# Tuning a minibinder against ribosomal protein L17

The target is L17, a protein of the bacterial 50S ribosomal subunit, here from a candidate-phyla bacterium. Its binding site spans helices, strands and a charged loop.

Target sequence: MRHRRKGSRLNRKSNQLKALLRNLVTSLVLNDSIITTEAKVKTLIPVFDRLVLKGRKQEKREAIRDVKKVLFGEVAQRKFIEEIVPALEGRTSGFTTRTKIGFRDGDNAPIYKISILTEGVFSNQNPEVKSEKSEKIEA

Starting binder, 70 residues: PSLFQRRMALQMALQPRVARLERLIRRAEAAGDERLARILRRMARRTIRMILRLEDPGLDADDEDEEEQQ

Computed backbone of the complex, before any changes:
């Protein structure tokens, strides 16, 4: 038995994971950067990239409707459409950067800070120096 | 609200705390106040650890059969 007879509950875990990713994307929009594990960063990047493309729709009402499906709260939705999407103008991909900041002590999960690539106060490092800044995360 | 939803809400509330602490750390470093900077870095690391535990319930989700009734 490869699934231990829990295949019918796969949608429940998937829904919880979708909700978690929506929370992470919302936090990323509100704070311009968030901290999470590598596994979540990998799934978050395409979600955010797709969201940027939805926010670029010429009809603002439709863009807002699509963004509301992902982002929780009007504050995040407004900031995303009015501030973040325009700040990313000219980019076709690579709207975020990530920096490894260490490992979680319990299971050694790689921990990353993912940031939106905007100019000025929103962007901290865009040149892709590829140097990792490893910082121990201690209890 | 379910236990899962409450964990997500708490995790979302902690992310802006980290962002705020990082700004305060930058100020303390710019002011040369290394003692304050170390205290703030410790607070930030502890907050990050809580975030990671809340947003990664998958480690606990393998045992979610007990909480299925939530």
């Amino acid at each position: 038995m490869r699934h231990r007879r829990k295949g019918s509950r796969l949608n429940r875990k998937s829904n919880q994971l979708k909700a978690l990713l929506r929370n992470l994307v919302t936090s990323l929009v509100l704070n311009d950067s968030i901290i999470t594990t590598e596994a979540k960063v990998k799934t978050l990047i395409p979600v955010f990239d797709r969201l940027v493309l939805k926010g670029r729709k010429q009809e603002k009402r439709e863009a807002i409707r699509d963004v509301k499906k992902v982002l929780f709260g009007e504050v995040a939705q407004r900031k995303f459409i009015e501030e973040i999407v325009p700040a990313l103008e000219g980019r076709t991909s690579g709207f975020t950067t990530r920096t490894k900041i260490g490992f979680r002590d319990g299971d050694n999960a790689p921990i990353y800070k993912i940031s939106i690539l905007t100019e000025g106060v929103f962007s901290n490092q865009n040149p892709e120096v590829k140097s990792e800044k490893s910082e121990k995360i201690e209890a | 609200p379910s236990l899962f939803q409450r964990r997500m809400a708490l995790q979302m509330a902690l992310q802006p705390r980290v962002a705020r602490l990082e700004r305060l750390i930058r100020r303390a470093e710019a002011a040369g106040d290394e003692r304050l900077a170390r205290i703030l870095r410790r607070m930030a690391r502890r907050t990050i650890r809580m975030i990671l535990r809340l947003e990664d319930p998958g480690l606990d989700a393998d045992d979610e059969d007990e909480e299925e009734q939530q």

From the binder's first helix, F4, M8 and M12 lie along target Q16, A19, N23 and T26, while binder Q15 hydrogen-bonds to the backbone of target I35. Binder V18 and I48 also rest against I35. From the second helix and the following loop, binder L52, E55 and D56 meet the area around target T36, K40 and R104.

All structures here, and all gains, losses and ties, are computed rather than measured. Each variant is built from and compared with the reference, meaning the best design so far. Substitutions always refer to the binder.

## 1. A61->I

Is the A61->I variant a predicted improvement over the reference?

Prediction: No, it is on par. Binder position 61 lies in the loop after the second helix, where neither side chain keeps a target contact. The pose shifts, but the added hydrophobic bulk finds no partner.

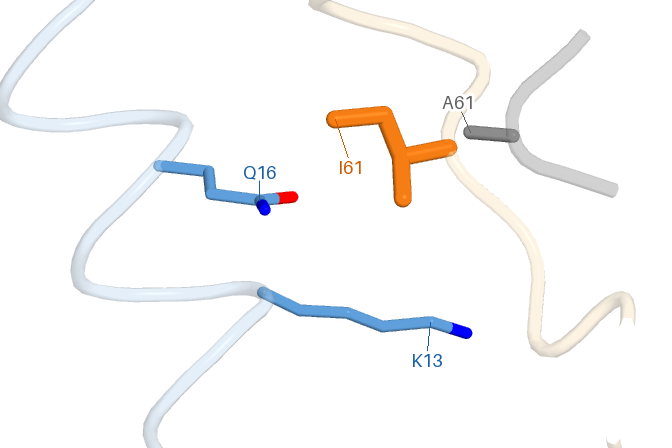
A61->I, with the old side chain in gray, the new one in orange, and target K13 and Q16 in blue. These views use one predicted model apiece and draw its polar contacts as dashes; the description keeps to bonds found in a majority of the models.

## 2. F4->S and E55->P

True or false: F4->S with E55->P would boost predicted affinity.

Prediction: False; computed affinity goes down. In the reference, binder F4 rests on target Q16 and A19, while binder E55 touches target L20, L24 and K40 and hydrogen-bonds to T36. The variant cannot be placed reliably, so its contacts are unknown. Proline may distort the end of the second helix, but this pair does not separate the two substitutions.

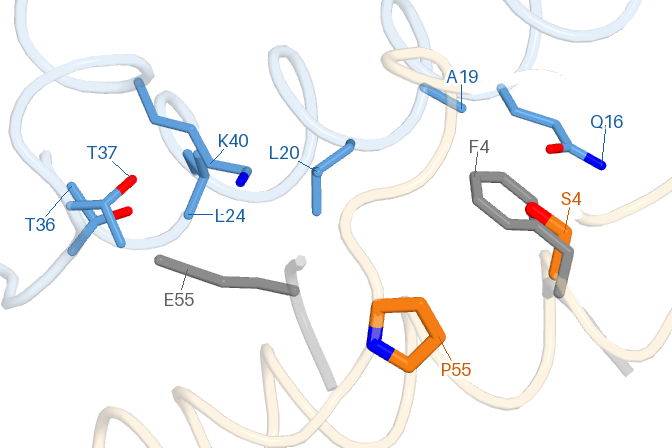
F4->S and E55->P laid onto the earlier pose, with target Q16, A19, L20, L24, T36 and K40.

## 3. M8->Q

Might the M8->Q variant be expected to bind more poorly?

Prediction: No; binding should be similar. Binder M8, in the first helix, lies against target N23, whereas glutamine meets target L20 in a shifted pose. One contact apparently makes up for the other.

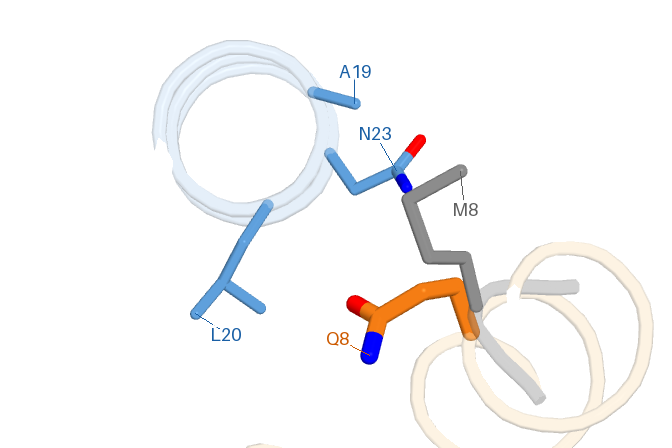
M8->Q beside target A19, L20 and N23.

## 4. M12->L and E67->A

In which direction do M12->L and E67->A push modelled binding?

Prediction: Nowhere; it stays put. As the pose shifts, leucine in the first helix keeps methionine's contact with target N23 and trades T26 for S27, a seemingly even exchange. Binder position 67, in the tail, has no lasting contact either way.

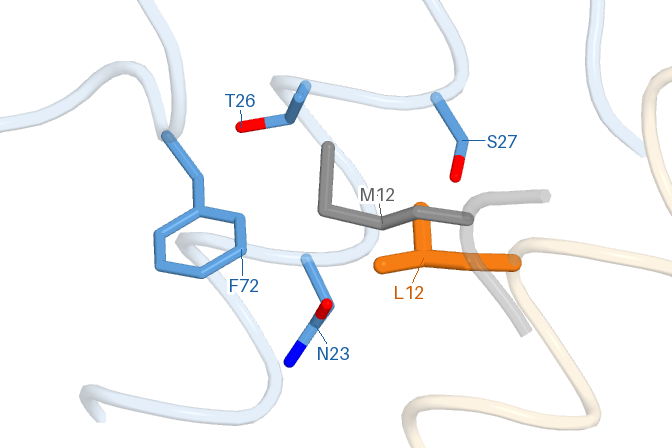
M12->L with target N23, T26, S27 and F72.

## 5. F4->N

Should we worry that F4->N might wreck predicted binding?

Prediction: No, it seems to leave binding alone. The phenylalanine ring covers target Q16 and A19, while asparagine only grazes A19. In the altered pose, binder M8 gains target F72, binder M12 loses target N23, and binder E55 loses target K40. The ring appears dispensable, which points suspicion toward the proline in variant 2.

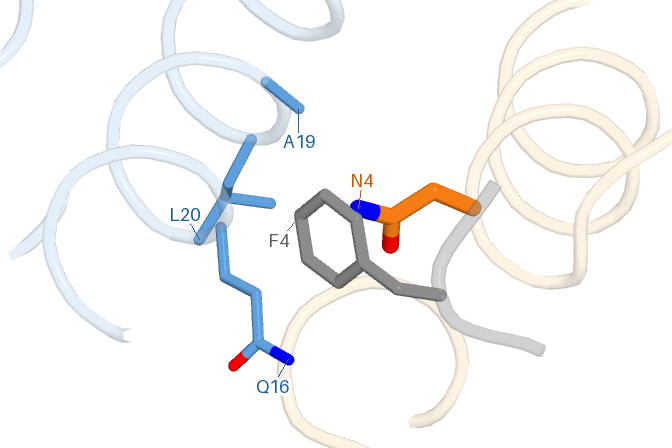
F4->N near target Q16, A19 and L20.

## 6. L54->V

Does the L54->V variant improve on the reference in computed binding?

Prediction: Yes, it is an improvement. Binder position 54 is in the second helix, and neither leucine nor valine holds a target contact there. The pose shifts, so the effect may be indirect, but the contacts do not explain it. This variant becomes the reference.

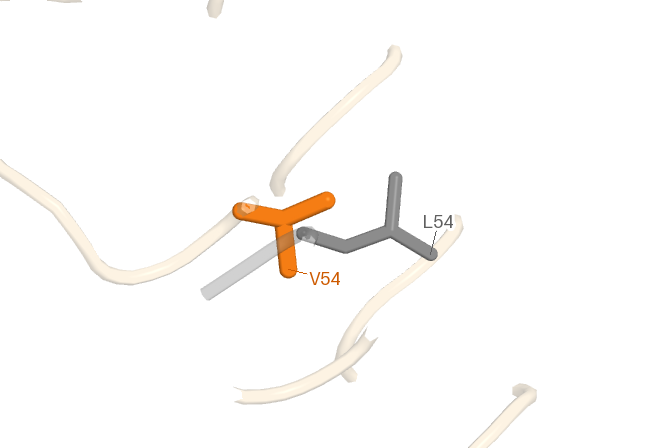
L54->V, with no target residue close enough to draw.

## 7. E55->R and D63->P

True or false: E55->R with D63->P would raise modelled affinity.

Prediction: False; it falls. In the current reference, binder E55 touches target L20 and hydrogen-bonds to T36. Arginine gives up both, forming a salt bridge with target D107 but approaching the positive R104. In the binder's loop, proline loses aspartate's faint contact with target R9.

The pose also moves. Binder L52 leaves target T36 and gains a backbone hydrogen bond to R104, while binder M8 and D56 settle against target A19 and K40, respectively. Charge repulsion and the lost T36 contacts are plausible causes, though neither substitution is isolated. The reference stands.

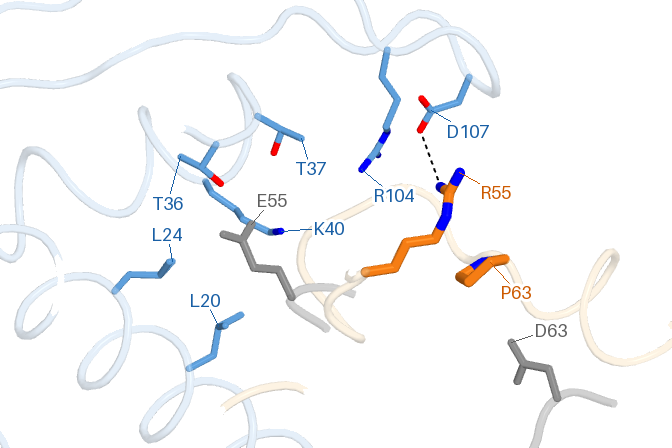
E55->R and D63->P, with target L20, T36, K40, R104 and D107.

## 8. P16->A

Might P16->A be expected to weaken binding?

Prediction: No; the variant should bind far better. Binder P16 sits against target N31 from the middle of the first helix, and alanine only brushes that residue. However, the pose adjusts so that binder Q15 reaches target S27 and binder A19 reaches target N31. Proline lacks the amide hydrogen that a helix uses for its backbone bonds, so alanine probably lets this helix seat more regularly. The reference now carries L54->V and P16->A.

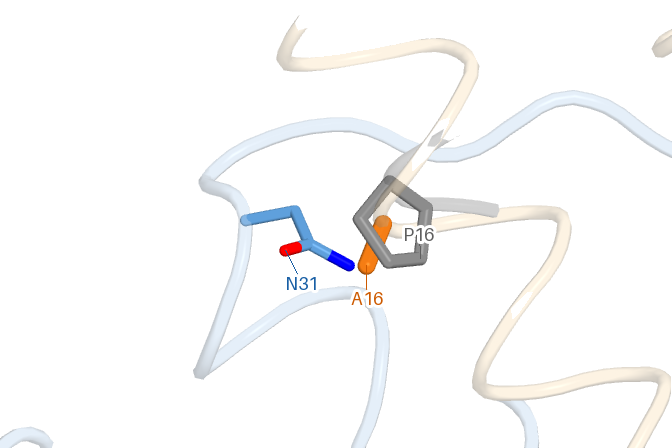
P16->A beside target N31.

## 9. A16->E

Which way does A16->E move predicted binding?

Prediction: Neither way. Like alanine, glutamate only skims target N31. Both suit a helix, supporting the idea that the previous gain comes from removing proline.

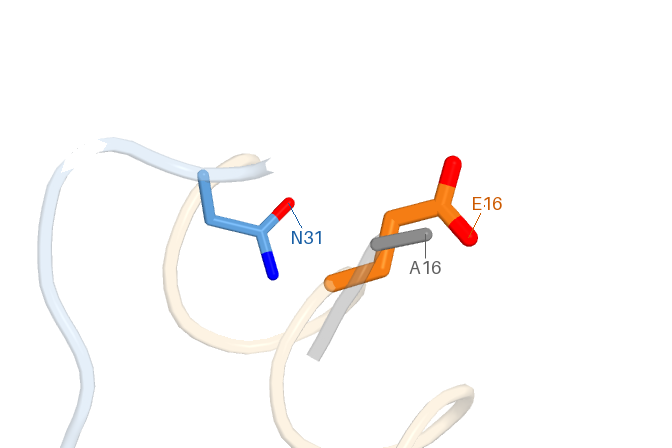
A16->E beside target N31.

## 10. E64->D

Is there reason to fear that E64->D spoils modelled binding?

Prediction: No, it looks unchanged. The substitution shortens a side chain in the binder's tail and preserves its charge. Neither version engages the target consistently.

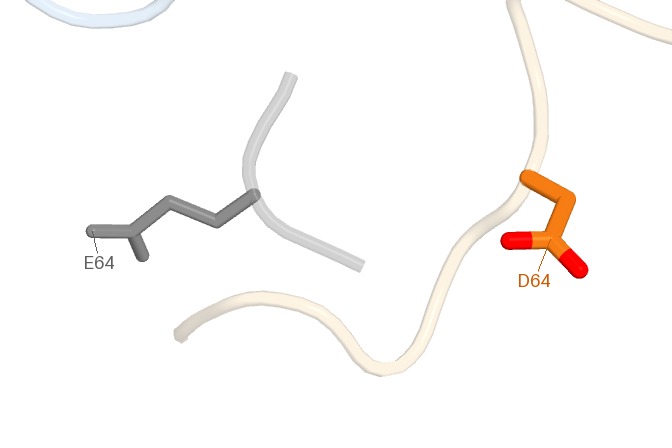
E64->D, with the old binder laid onto the new pose and no target residue near enough to draw.

## 11. L52->Q

Is the L52->Q variant expected to outdo the reference?

Prediction: No, it is on par. Binder L52, in the second helix, nestles against target T36, R104 and I111. Glutamine loses T36 but keeps the other two and hydrogen-bonds to R104, which binder L59 now also touches. These additions may offset the loss of hydrophobic character.

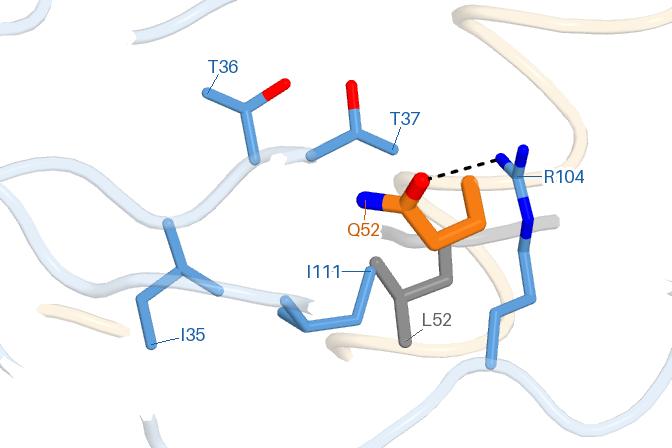
L52->Q among target I35, T36, R104 and I111.

## 12. L52->P

True or false: L52->P would increase computed affinity.

Prediction: False; it goes down. Proline retains target R104 and I111, loses T36, and makes a backbone hydrogen bond to R104. In the shifted pose, binder I51 meets target I35 and binder R53 forms a salt bridge with target D105. Since glutamine also loses T36 without penalty, strain in the second helix is the likelier cause. The reference keeps leucine.

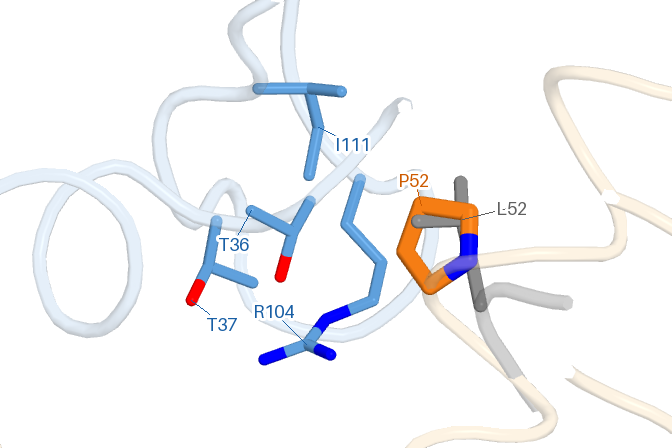
L52->P among target T36, T37, R104 and I111.

## 13. F4->S and E22->Y

Might the variant with F4->S and E22->Y be expected to bind less well?

Prediction: No; binding should be similar. Serine gives up the contacts with target Q16 and A19. Farther along the first helix, tyrosine replaces a salt bridge to target K113 with packing against I35 and K113. The pose shifts, and binder L52 loses target T36. The substitutions could each be neutral or could cancel, although variant 5 already suggests that binder F4 matters little.

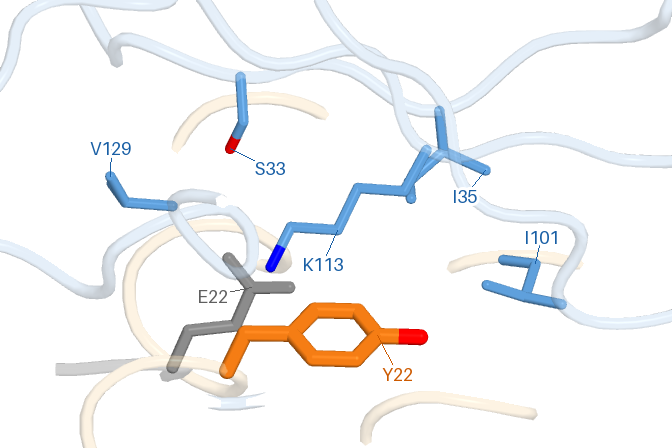
E22->Y with target S33, I35, I101 and K113.

## 14. Q11->D and L52->M

In which direction do Q11->D and L52->M push predicted binding?

Prediction: Upward. In the first helix, binder Q11 hydrogen-bonds to target N23, whereas aspartate only grazes target L20, N23 and L24. Methionine keeps leucine's target partners, T36, R104 and I111. Elsewhere, binder M8 gains target A19 and binder I48 gains target I111, while binder M12 loses target N23.

Flexible methionine may fit this patch better, or the shorter aspartate may let the first helix settle, but neither can be credited alone. Both enter the reference.

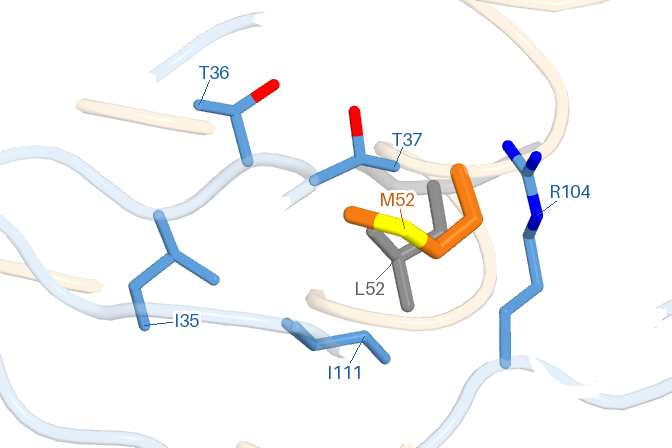
L52->M among target I35, T36, R104 and I111.

## 15. E68->Q

Should we worry that E68->Q might harm computed binding?

Prediction: No, it appears unaffected. The binder's tail loses a negative charge at a position with no persistent target contact before or after.

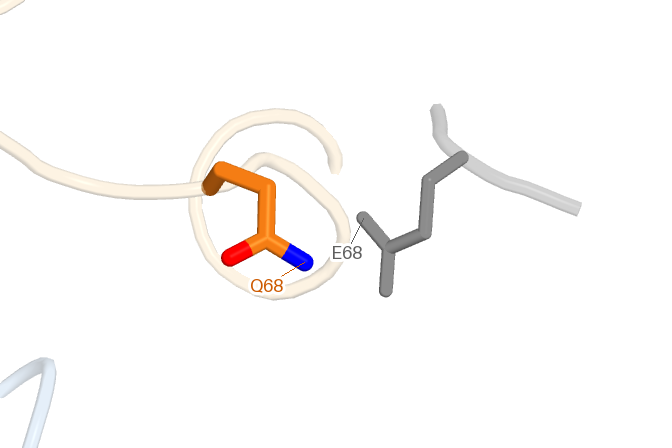
E68->Q, with the old binder laid onto the new pose and no target residue within drawing range.

## 16. L36->R

Is the L36->R variant a predicted step up from the reference?

Prediction: No, it is level. Binder position 36 belongs to the second helix, but neither leucine nor arginine engages the target from there, which probably explains why the added charge matters little.

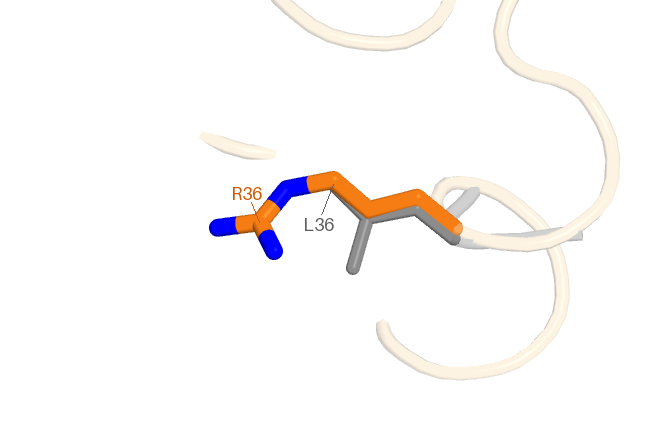
L36->R, with the old binder laid onto the new pose and no target residue close enough to show.

## What this target wants

The best design is variant 14, which carries Q11->D, P16->A, L52->M and L54->V. It is predicted to bind far better than the start, and its interface is modelled with confidence.

Final sequence: PSLFQRRMALDMALQARVARLERLIRRAEAAGDERLARILRRMARRTIRMIMRVEDPGLDADDEDEEEQQ

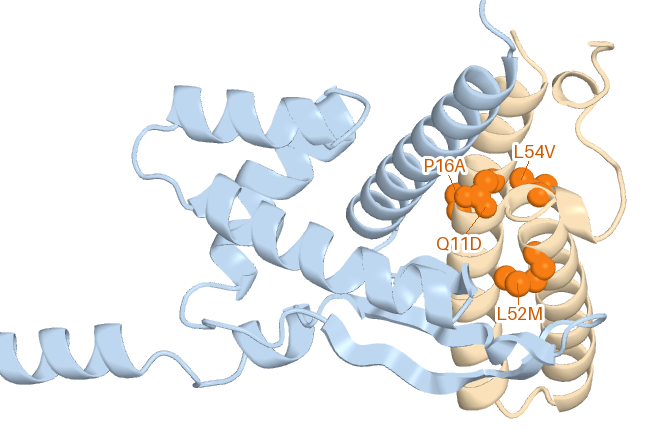
The final complex, with the target in pale blue, the binder in pale orange and the side chains that differ from the start as orange spheres.

The predictions favor a first helix with no proline at position 16, where alanine and glutamate serve equally. Along it, binder M8 and M12 cover target A19, N23 and T26, with glutamine tolerated at 8 and leucine at 12. Binder Q15 supplies a hydrogen bond to the backbone of target I35, and the small binder A19 fits against target N31. Hydrophobic binder V18 and I48 cover target I35, and binder E22 pairs with target K113. Binder positions 15, 18, 19 and 48 are never varied, so their roles rest on modelled contacts alone.

Near the end of the second helix, the predictions favor a helix-compatible side chain at binder position 52 that reaches target R104 and I111. The best design uses methionine there, together with aspartate at 11, and valine at 54 helps without a steady target contact. Acidic residues suit the adjoining polar patch, where binder E55 hydrogen-bonds to target T36 and binder D56 forms salt bridges with target K40 and R104.

The changes to avoid are proline at binder positions 16 and 52 and, less certainly, proline or arginine at 55. The aromatic ring at binder position 4 appears optional, and the lone substitutions at 36, 61, 64 and 68 bring no predicted gain.